Q: How does a small helical protein grip a surface of strands and loops, where greasy side chains lie among polar and charged ones? That is the problem posed by a Ca2+-binding RTX toxin-like protein from Thermocatellispora tengchongensis.

The target sequence, possibly a single domain, is: MSRARHALTALVLSAAALTTATALAAPAYAVGGATVSVQSGIMIVQGTAESDTIEINPVSGGVSVSAPASQRVTPSTGCFTVTPSKVTCTGVSSIQVNLFGGDDNGNNNTSLPTIMAGSLGGDTLSGGDGRDDLRGGRGNDVLDGSGGIDVIDGGLDIDTCTGESEVNCER

The starting 76-residue minibinder is: QYSRDEIDERSEKIYARTQKRLEGEDAVAFAIGFSQYMMALILKDKKNAALALNKIKKYLTKEDLEFMEKVVEQLQ

Predicted structure:
């Protein structure tokens, strides 16, 4: 009686369907959204030309970088995917964020020393408790150094700044 | 020679059009190296700006590379 061979044939067809489904998966690092890597202890966050929202948080054993579910975060060296919009990185001793164009929100909730550049557009940047260097660039920016000893440069246009060492801020 | 605003505006355009030509690991490598270049400019660190540019120059057109090199040259 050959009923066992019939079941094996059905299993082979199921495997072929699974192979087809995996071919449709988009590569995680090819999609727009911020890219994150750790280079010699420096966590680098590179935004896009569109509005980015980035939150940086301490987690057990590292630092997370997250965006809203509508955006993506692509990991590289030293970083690992938690969700399509969140990564965790290890070996981080300082942070550098370049958000580029668009009206961006960058919020660092760690105490690590951080440099954030908003560049173009109306940006909202918060440095957290560490020593931070916040640069608004062009556009009406809101810069909050929070705790620690911070350097704040509003840049061009009308900027609102809170920090200990402020330049080019109109409040 | 170039103002900070001119550098930011042209650099954003260079980044966007270069990323349109790149996929996968090349797009990630360019994103990271370009960010290192821009941060070195912010910090006025000519040595690290040149190093970062050298890492990514293979992804750039001749015209874009020449601009980015001139920006490094104007740093002290």
């Amino acid at each position: 009686m050959s009923r066992a061979r019939h079941a094996l044939t059905a299993l082979v067809l199921s495997a072929a369907a699974l192979t087809t489904a995996t071919a449709l998966a988009a590569p995680a690092y090819a999609v727009g959204g911020a890219t994150v890597s750790v280079q010699s202890g420096i966590m680098i966050v590179q935004g896009t030309a569109e509005s980015d929202t980035i939150e940086i948080n301490p987690v057990s054993g590292g630092v997370s970088v997250s965006a809203p579910a509508s955006q993506r975060v692509t990991p590289s060296t030293g970083c690992f995917t938690v969700t399509p919009s969140k990564v965790t990185c290890t070996g981080v001793s300082s942070i550098q964020v370049n958000l580029f164009g668009g009206d961006d929100n960058g919020n660092n909730n760690t105490s690590l020393p951080t440099i954030m550049a908003g560049s173009l557009g109306g940006d909202t940047l918060s440095g957290g408790d560490g020593r931070d260097d916040l640069r608004g660039g062009r556009g009406n920016d809101v810069l909050d150094g929070s705790g620690g000893i911070d350097v704040i440069d509003g840049g061009l246009d009308i900027d609102t700044c809170t920090g200990e060492s402020e330049v080019n801020c109109e409040r | 020679q170039y103002s900070r605003d001119e550098i930011d505006e042209r650099s954003e355009k260079i980044y966007a059009r270069t990323q349109k030509r790149l996929e996968g690991e090349d797009a990630v490598a360019f994103a990271i190296g370009f960010s290192q270049y821009m941060m070195a400019l912010i910090l006025k660190d000519k040595k690290n700006a040149a190093l970062a540019l050298n890492k990514i120059k293979k992804y750039l057109t001749k015209e874009d590379l020449e601009f980015m090199e001139k920006v490094v040259e104007q740093l002290q």

A: It has to cover nonpolar surface while leaving polar groups with partners or water. The structures and binding effects discussed here are all computed, not measured. Each design is compared with the baseline, the best so far, and replaces it only by improving on it.

Q: What does p.Glu12Gly do? Glu12, in the binder's first helix, lies against target Leu120 and hydrogen-bonds to the backbone of Gly101.

A: The predicted effect is strongly negative, and no reliable binding arrangement emerges. Glycine probably costs both side-chain contact and helix stability.

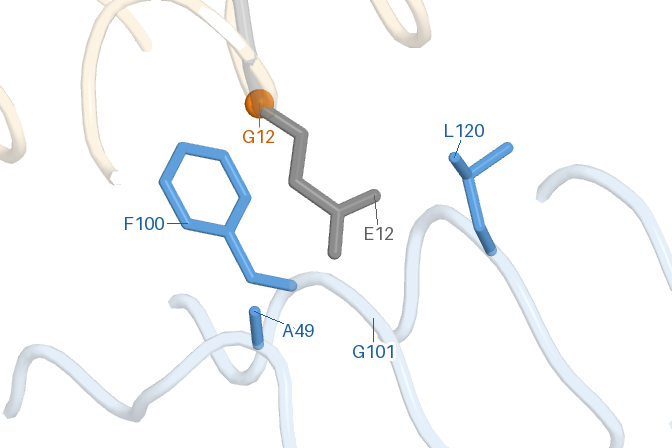
The p.Glu12Gly site near target Gly101 and Leu120, overlaid on the baseline pose, with the old side chain gray, the new orange and target residues blue. In every panel, a dashed line is a polar contact in that particular model; the text follows the consensus of the predictions, so the two can differ.

Q: And p.Glu9Gln/p.Tyr15Phe/p.Phe34Leu/p.Ile42Val? In the first helix, Glu9 grazes target Leu120 and Tyr15 meets Gln46 and Phe100. In the second, Phe34 touches target Phe100 and Ile42 touches Arg135.

A: This set has a positive predicted effect and becomes the baseline. Gln9 settles against target Leu120, Phe15 and Leu34 touch Phe100, and Val42 adds a backbone hydrogen bond to Arg135, although binder Arg4 loses its salt bridge to target Asp153. Less polarity beside nonpolar residues may help, but no single mutation can be credited.

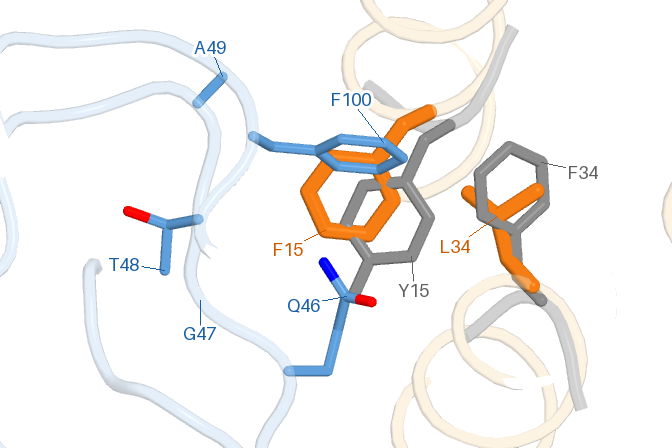
The p.Tyr15Phe/p.Phe34Leu mutations with target Gln46 and Phe100.

Q: What about p.Asp5Glu/p.Ile32Val/p.Met38His/p.Val42Ala? On the target, Asp5 forms a salt bridge with Arg138, Ile32 covers Thr35, Ser37 and Ile44, Met38 touches Phe100, and Val42 meets Arg135.

A: The predicted effect is sharply negative, leaving the binder's placement uncertain. Three nonpolar side chains shrink or turn polar at once, which could weaken packing along the second helix.

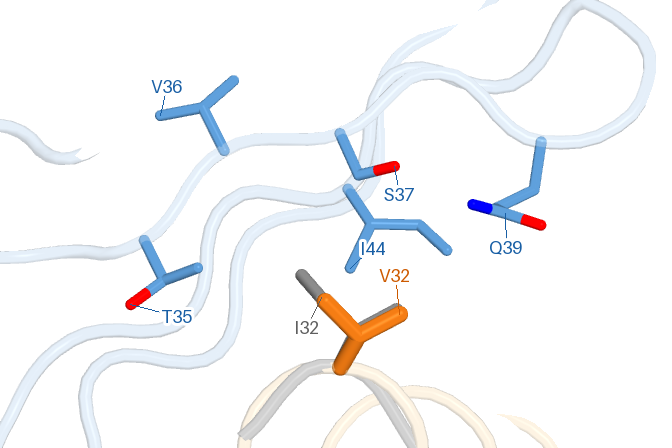
The p.Ile32Val mutation overlaid on the baseline pose, by target Thr35, Ser37 and Ile44.

Q: Ala31, in the second helix, rests on target Thr35. How does p.Ala31Val fare?

A: Its predicted effect is strongly negative, with no dependable model of the complex. The space may be too tight for a branched side chain, and valine also suits helices less well.

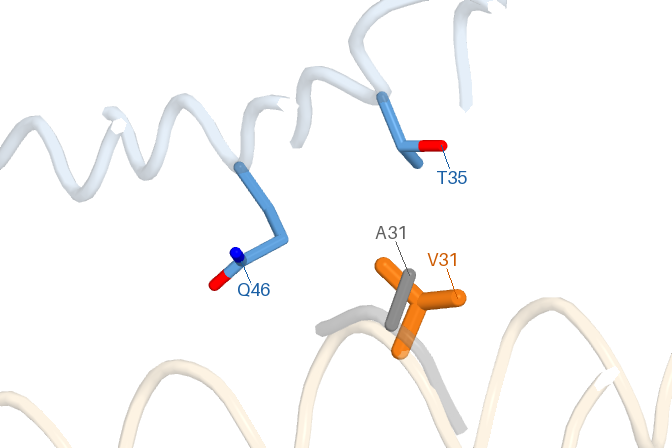
The p.Ala31Val mutation beside target Thr35 and Gln46.

Q: Val42 contacts target Arg135, partly through that backbone hydrogen bond. What happens on reverting it with p.Val42Ile?

A: The predicted effect is positive, so isoleucine stays in the baseline. It touches target Arg135 without the hydrogen bond. The extra carbon may fit better against arginine's nonpolar stem, though the contacts do not clearly explain the gain.

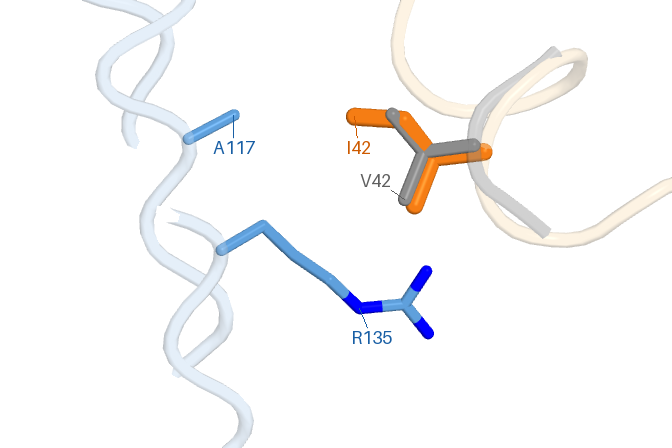
The p.Val42Ile mutation near target Ala117 and Arg135.

Q: Val28, early in the second helix, also sits on target Thr35. What comes of p.Val28His?

A: A large negative effect is predicted. His28 reaches target Thr74 as well as Thr35, but binder Asp8 loses contact with target Leu120. The bulkier, polar ring may shift how the whole binder sits.

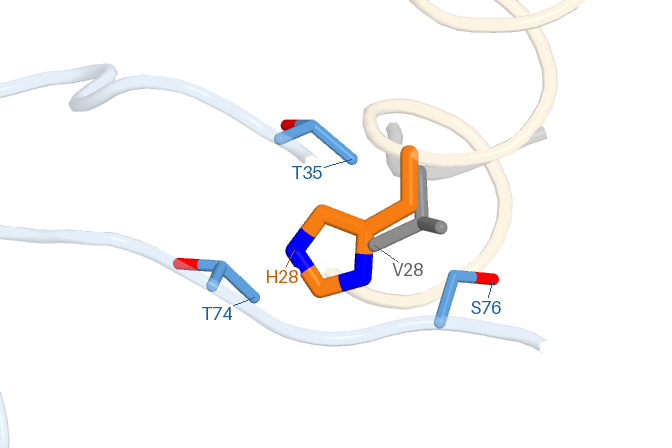
The p.Val28His mutation with target Thr35, Thr74 and Ser76.

Q: Consider p.Tyr2Leu/p.Gln9Glu/p.Phe15Tyr/p.Glu23Thr. Tyr2 and Glu23 are loop residues with no lasting target contact, while Gln9 touches target Leu120 and Phe15 touches Thr48 and Phe100.

A: Together they have a negative predicted effect. Glu9 gains a salt bridge to target Arg138 and Tyr15 keeps Phe100, but binder Leu34 and Met38 both come away from that ring. The lost packing may outweigh the new charge pair.

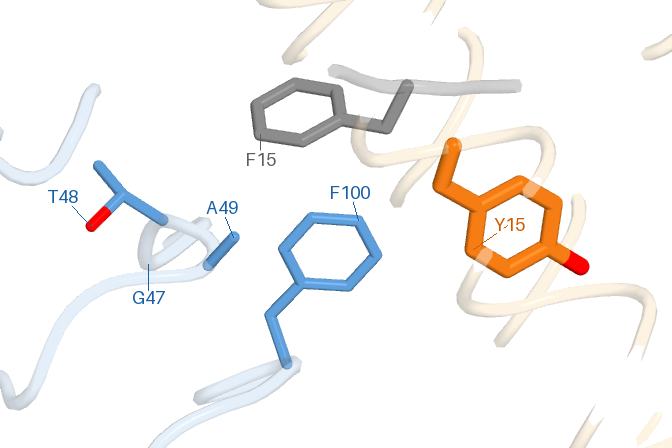
The p.Phe15Tyr mutation near target Thr48 and Phe100.

Q: Arg4, in the first helix, now lies near target Arg135, a like charge. What does p.Arg4Asn give?

A: The predicted effect is negative. Asn4 makes no consistent target contact. Removing a repulsion would ordinarily help, so the contacts leave this unexplained.

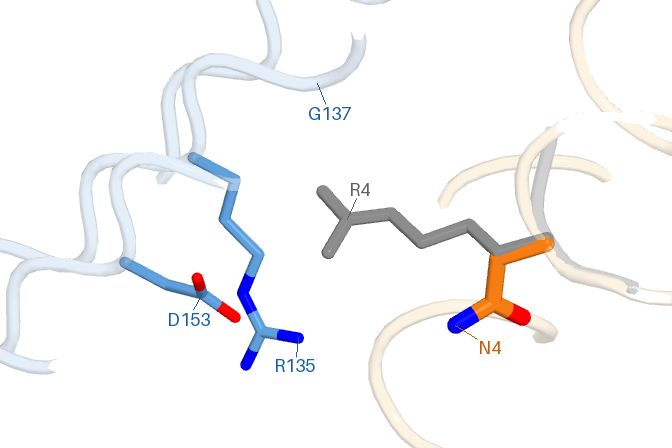
The p.Arg4Asn mutation near target Arg135 and Asp153.

Q: Glu12 currently lies against target Ala49 and Leu120. What about p.Glu12Thr?

A: Here the predicted effect is positive, giving a new baseline. Thr12 touches target Phe100 and Leu120, although binder Asp5 and Asp8 give up some packing. Threonine plausibly suits these greasy neighbours because it has no charge yet, unlike glycine, offers a side chain to pack.

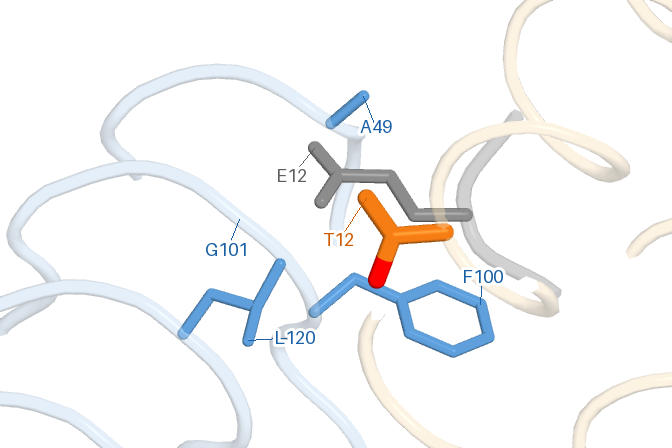
The p.Glu12Thr mutation with target Phe100 and Leu120.

Q: How about p.Asp8Pro/p.Gln9Ile/p.Phe15Leu/p.Ile32Val? On the target, Asp8 touches Ser119, Gln9 meets Leu120 and Arg138, Phe15 meets Thr48 and Phe100, and Ile32 covers Thr35, Ser37 and Ile44.

A: The combination is strongly negative in its predicted effect. Ile9 and Leu15 keep their partners and Pro8 touches target Leu120, but Val32 only skims the strands. The Asp5 salt bridge and Thr12's contact with target Phe100 disappear. Proline may distort the first helix, though the blame cannot be separated.

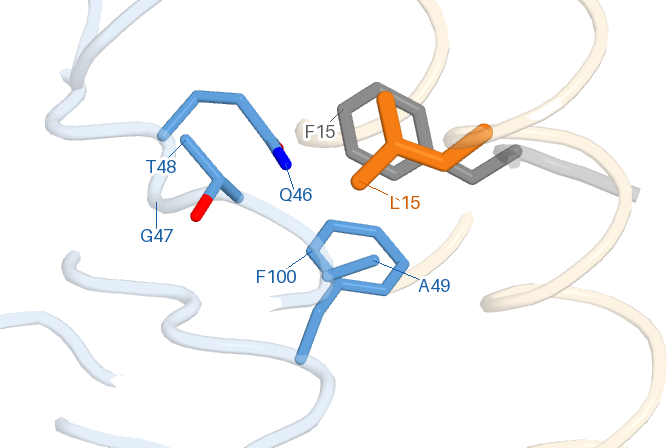
The p.Phe15Leu mutation by target Thr48 and Phe100.

Q: And p.Phe15Tyr/p.Ile42Val? Phe15 rests on target Thr48 and Phe100, while Ile42 lightly brushes Ile115, Ala117 and Arg135.

A: The prediction is a negative effect. Tyr15 spreads over target Gln46 through Ala49 and hydrogen-bonds to the Gly47 backbone, and binder Ser35 gains hydrogen bonds to target Asn98. Val42's contacts are faint, and binder Met39 loses target Val97. Valine already trailed isoleucine at position 42, so tyrosine need not be the cause.

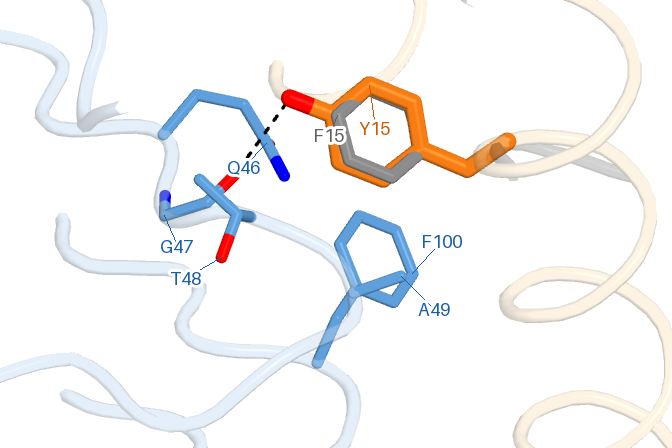
The p.Phe15Tyr mutation beside target Gly47, Thr48 and Phe100.

Q: What of p.Asp8Glu/p.Phe15Trp, where Asp8 touches target Ser119 and Phe15 touches Thr48 and Phe100?

A: For this pair the predicted effect is negative. Trp15 hydrogen-bonds to the target's Gly47 backbone and contacts Thr48, Ala49 and Phe100, while Glu8 only grazes Ser119, Gly137 and Arg138. Either the larger ring or the looser contact at position 8 could be responsible.

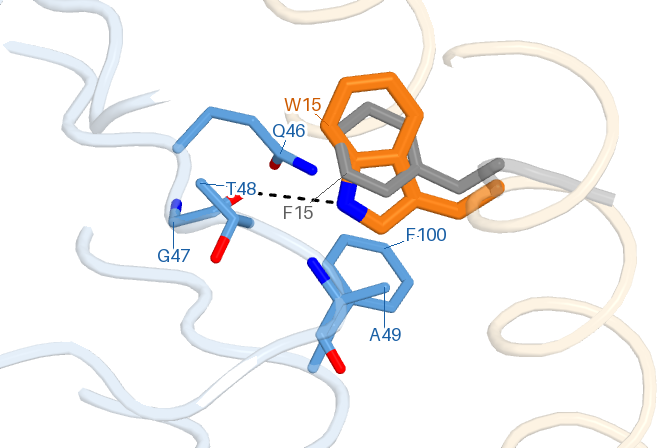
The p.Phe15Trp mutation with target Gly47, Ala49 and Phe100.

Q: Take p.Gln9Asp/p.Leu34Val/p.Met39Leu/p.Leu43Trp. On the target, Gln9 meets Leu120 and Arg138, Leu34 meets Phe100, Met39 spans Gln96, Val97, Asn98 and Ile115, and Leu43 touches Ile115.

A: A strongly negative effect is predicted, and the binder finds no convincing position. Leucine may lack methionine's flexible reach, or tryptophan may crowd target Ile115, but neither mutation appears alone.

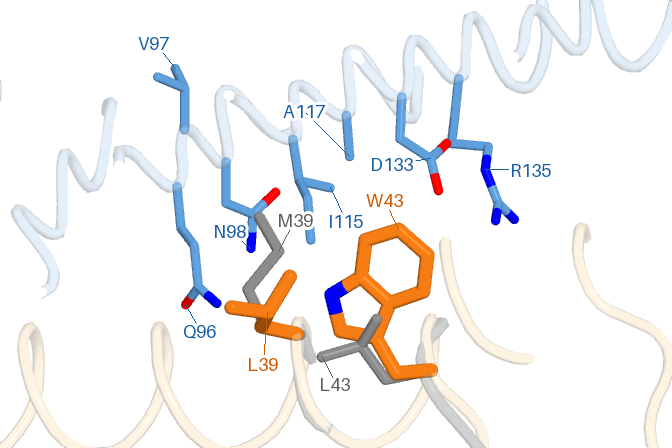
The p.Met39Leu/p.Leu43Trp mutations overlaid on the baseline pose, near target Gln96, Asn98 and Ile115.

Q: What follows from p.Phe15Ile/p.Ile42Asp? Phe15 lies on target Thr48 and Phe100, and Ile42 brushes Ile115, Ala117 and Arg135.

A: The predicted effect is heavily negative, with no trustworthy pose. Aspartate could in principle pair with target Arg135, but it puts charge beside nonpolar residues, while Ile15 gives up an aromatic face. Either may hurt.

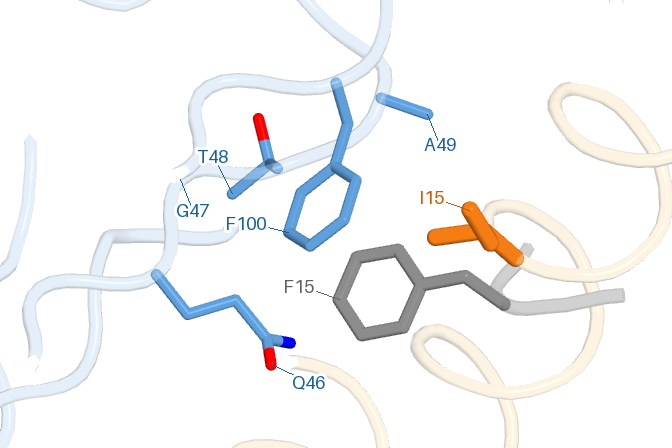
The p.Phe15Ile mutation near target Thr48 and Phe100.

Q: Asp5 pairs with target Arg138 and touches Leu156, and Ser11, on the same helix, touches target Phe100. What about p.Asp5Lys/p.Ser11Tyr?

A: Their predicted effect is strongly negative, and the docking becomes uncertain. Lysine would turn an attraction to target Arg138 into a repulsion, and tyrosine may not fit where serine did.

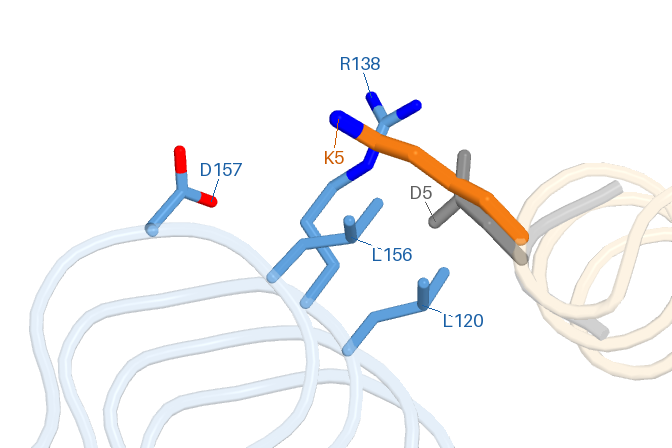
The p.Asp5Lys mutation overlaid on the baseline pose, by target Arg138 and Leu156.

Q: Leu34 and Met38 both touch target Phe100 from the second helix. How does p.Leu34Ile/p.Met38Tyr turn out?

A: The effect is predicted to be positive, and both join the baseline. Each still touches target Phe100, while Tyr38 also meets Asn98 and hydrogen-bonds to Ser119. Binder Phe15 picks up target Ala49. A ring with a polar tip seems suited to this mixed patch, though Ile34 may share the credit.

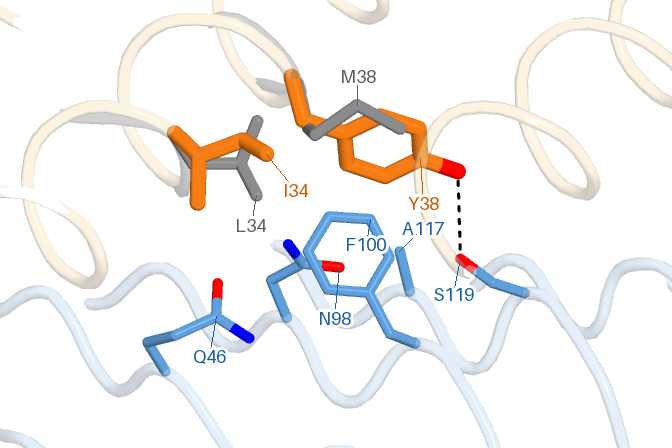
The p.Leu34Ile/p.Met38Tyr mutations with target Asn98, Phe100 and Ser119.

Q: And p.Ala27Leu/p.Ser35Thr, in the same helix? Ala27 has no stable target contact, while Ser35 sits against target Gln46 and hydrogen-bonds to it.

A: The predicted effect is strongly negative, without a credible bound arrangement. Threonine keeps the hydroxyl, but its methyl may crowd a close fit. Leu27 could also disturb the binder itself.

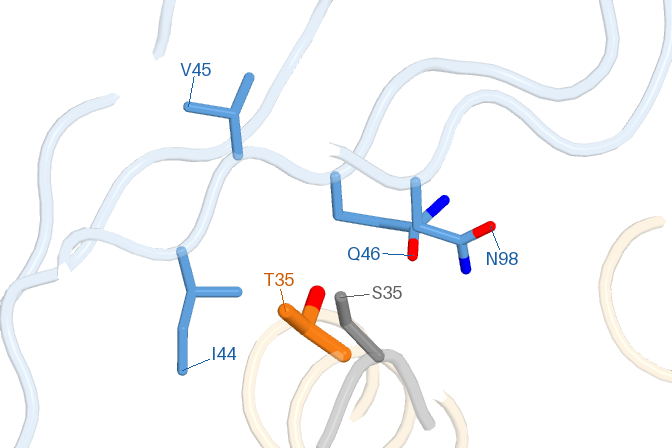
The p.Ser35Thr mutation overlaid on the baseline pose, near target Ile44, Gln46 and Asn98.

Q: Gln19, in the first helix, just grazes target Ala30. What does p.Gln19Glu do?

A: It has a large negative predicted effect, and no pose can be relied on. So light a contact does not explain this, though the added charge may be poorly accommodated.

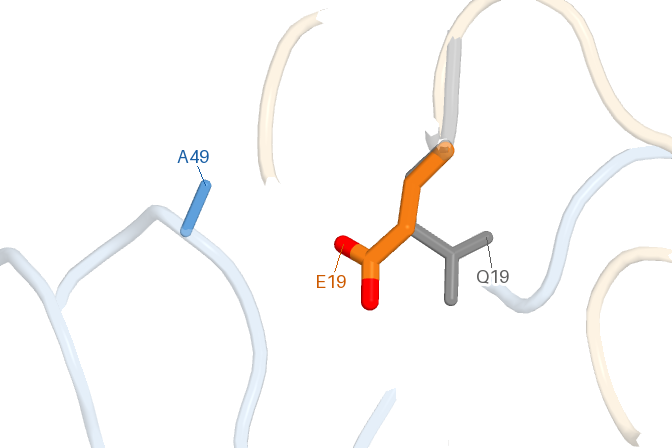
The p.Gln19Glu mutation near target Ala49.

Q: Which design is best overall?

A: The one carrying p.Glu9Gln/p.Glu12Thr/p.Tyr15Phe/p.Phe34Ile/p.Met38Tyr relative to the start. It is predicted to be far better than the starting design, with a confidently modelled interface.

Its sequence is: QYSRDEIDQRSTKIFARTQKRLEGEDAVAFAIGISQYYMALILKDKKNAALALNKIKKYLTKEDLEFMEKVVEQLQ

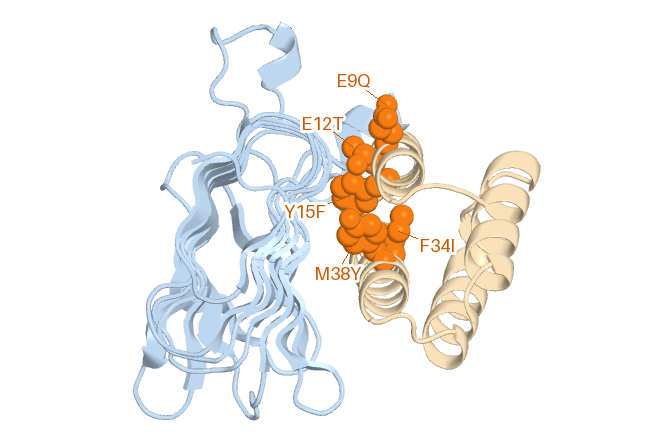
The final complex, with the target pale blue, the binder pale orange and side chains that differ from the start as orange spheres.

Q: So what does this target want from a binder?

A: The predictions favor surrounding target Phe100 with uncharged side chains: small Ser11 and Thr12, aromatic Phe15 and Tyr38, and aliphatic Ile34. Thr12 and Gln9 also cover target Leu120, while Tyr38 supplies a hydroxyl to Ser119 and the acidic Asp5 pairs with Arg138.

Along the target's strands, they favor compact Val28 and Ala31 over Thr35, Ile32 across Thr35, Ser37 and Ile44, and a small hydrogen-bonding Ser35 at Gln46. Nonpolar Met39 and Leu43 cover target Ile115, with Ile42 against Arg135.

Single mutations argue against glycine at binder position 12, valine at 31 or 42, histidine at 28, asparagine at 4 and glutamate at 19. Reversing the charge at 5, putting proline in the first helix and replacing Phe15 also look unfavorable, though only in combination with other mutations. An added hydrogen bond or salt bridge does not by itself ensure better predicted binding, and the predictions favor keeping the close nonpolar fit intact.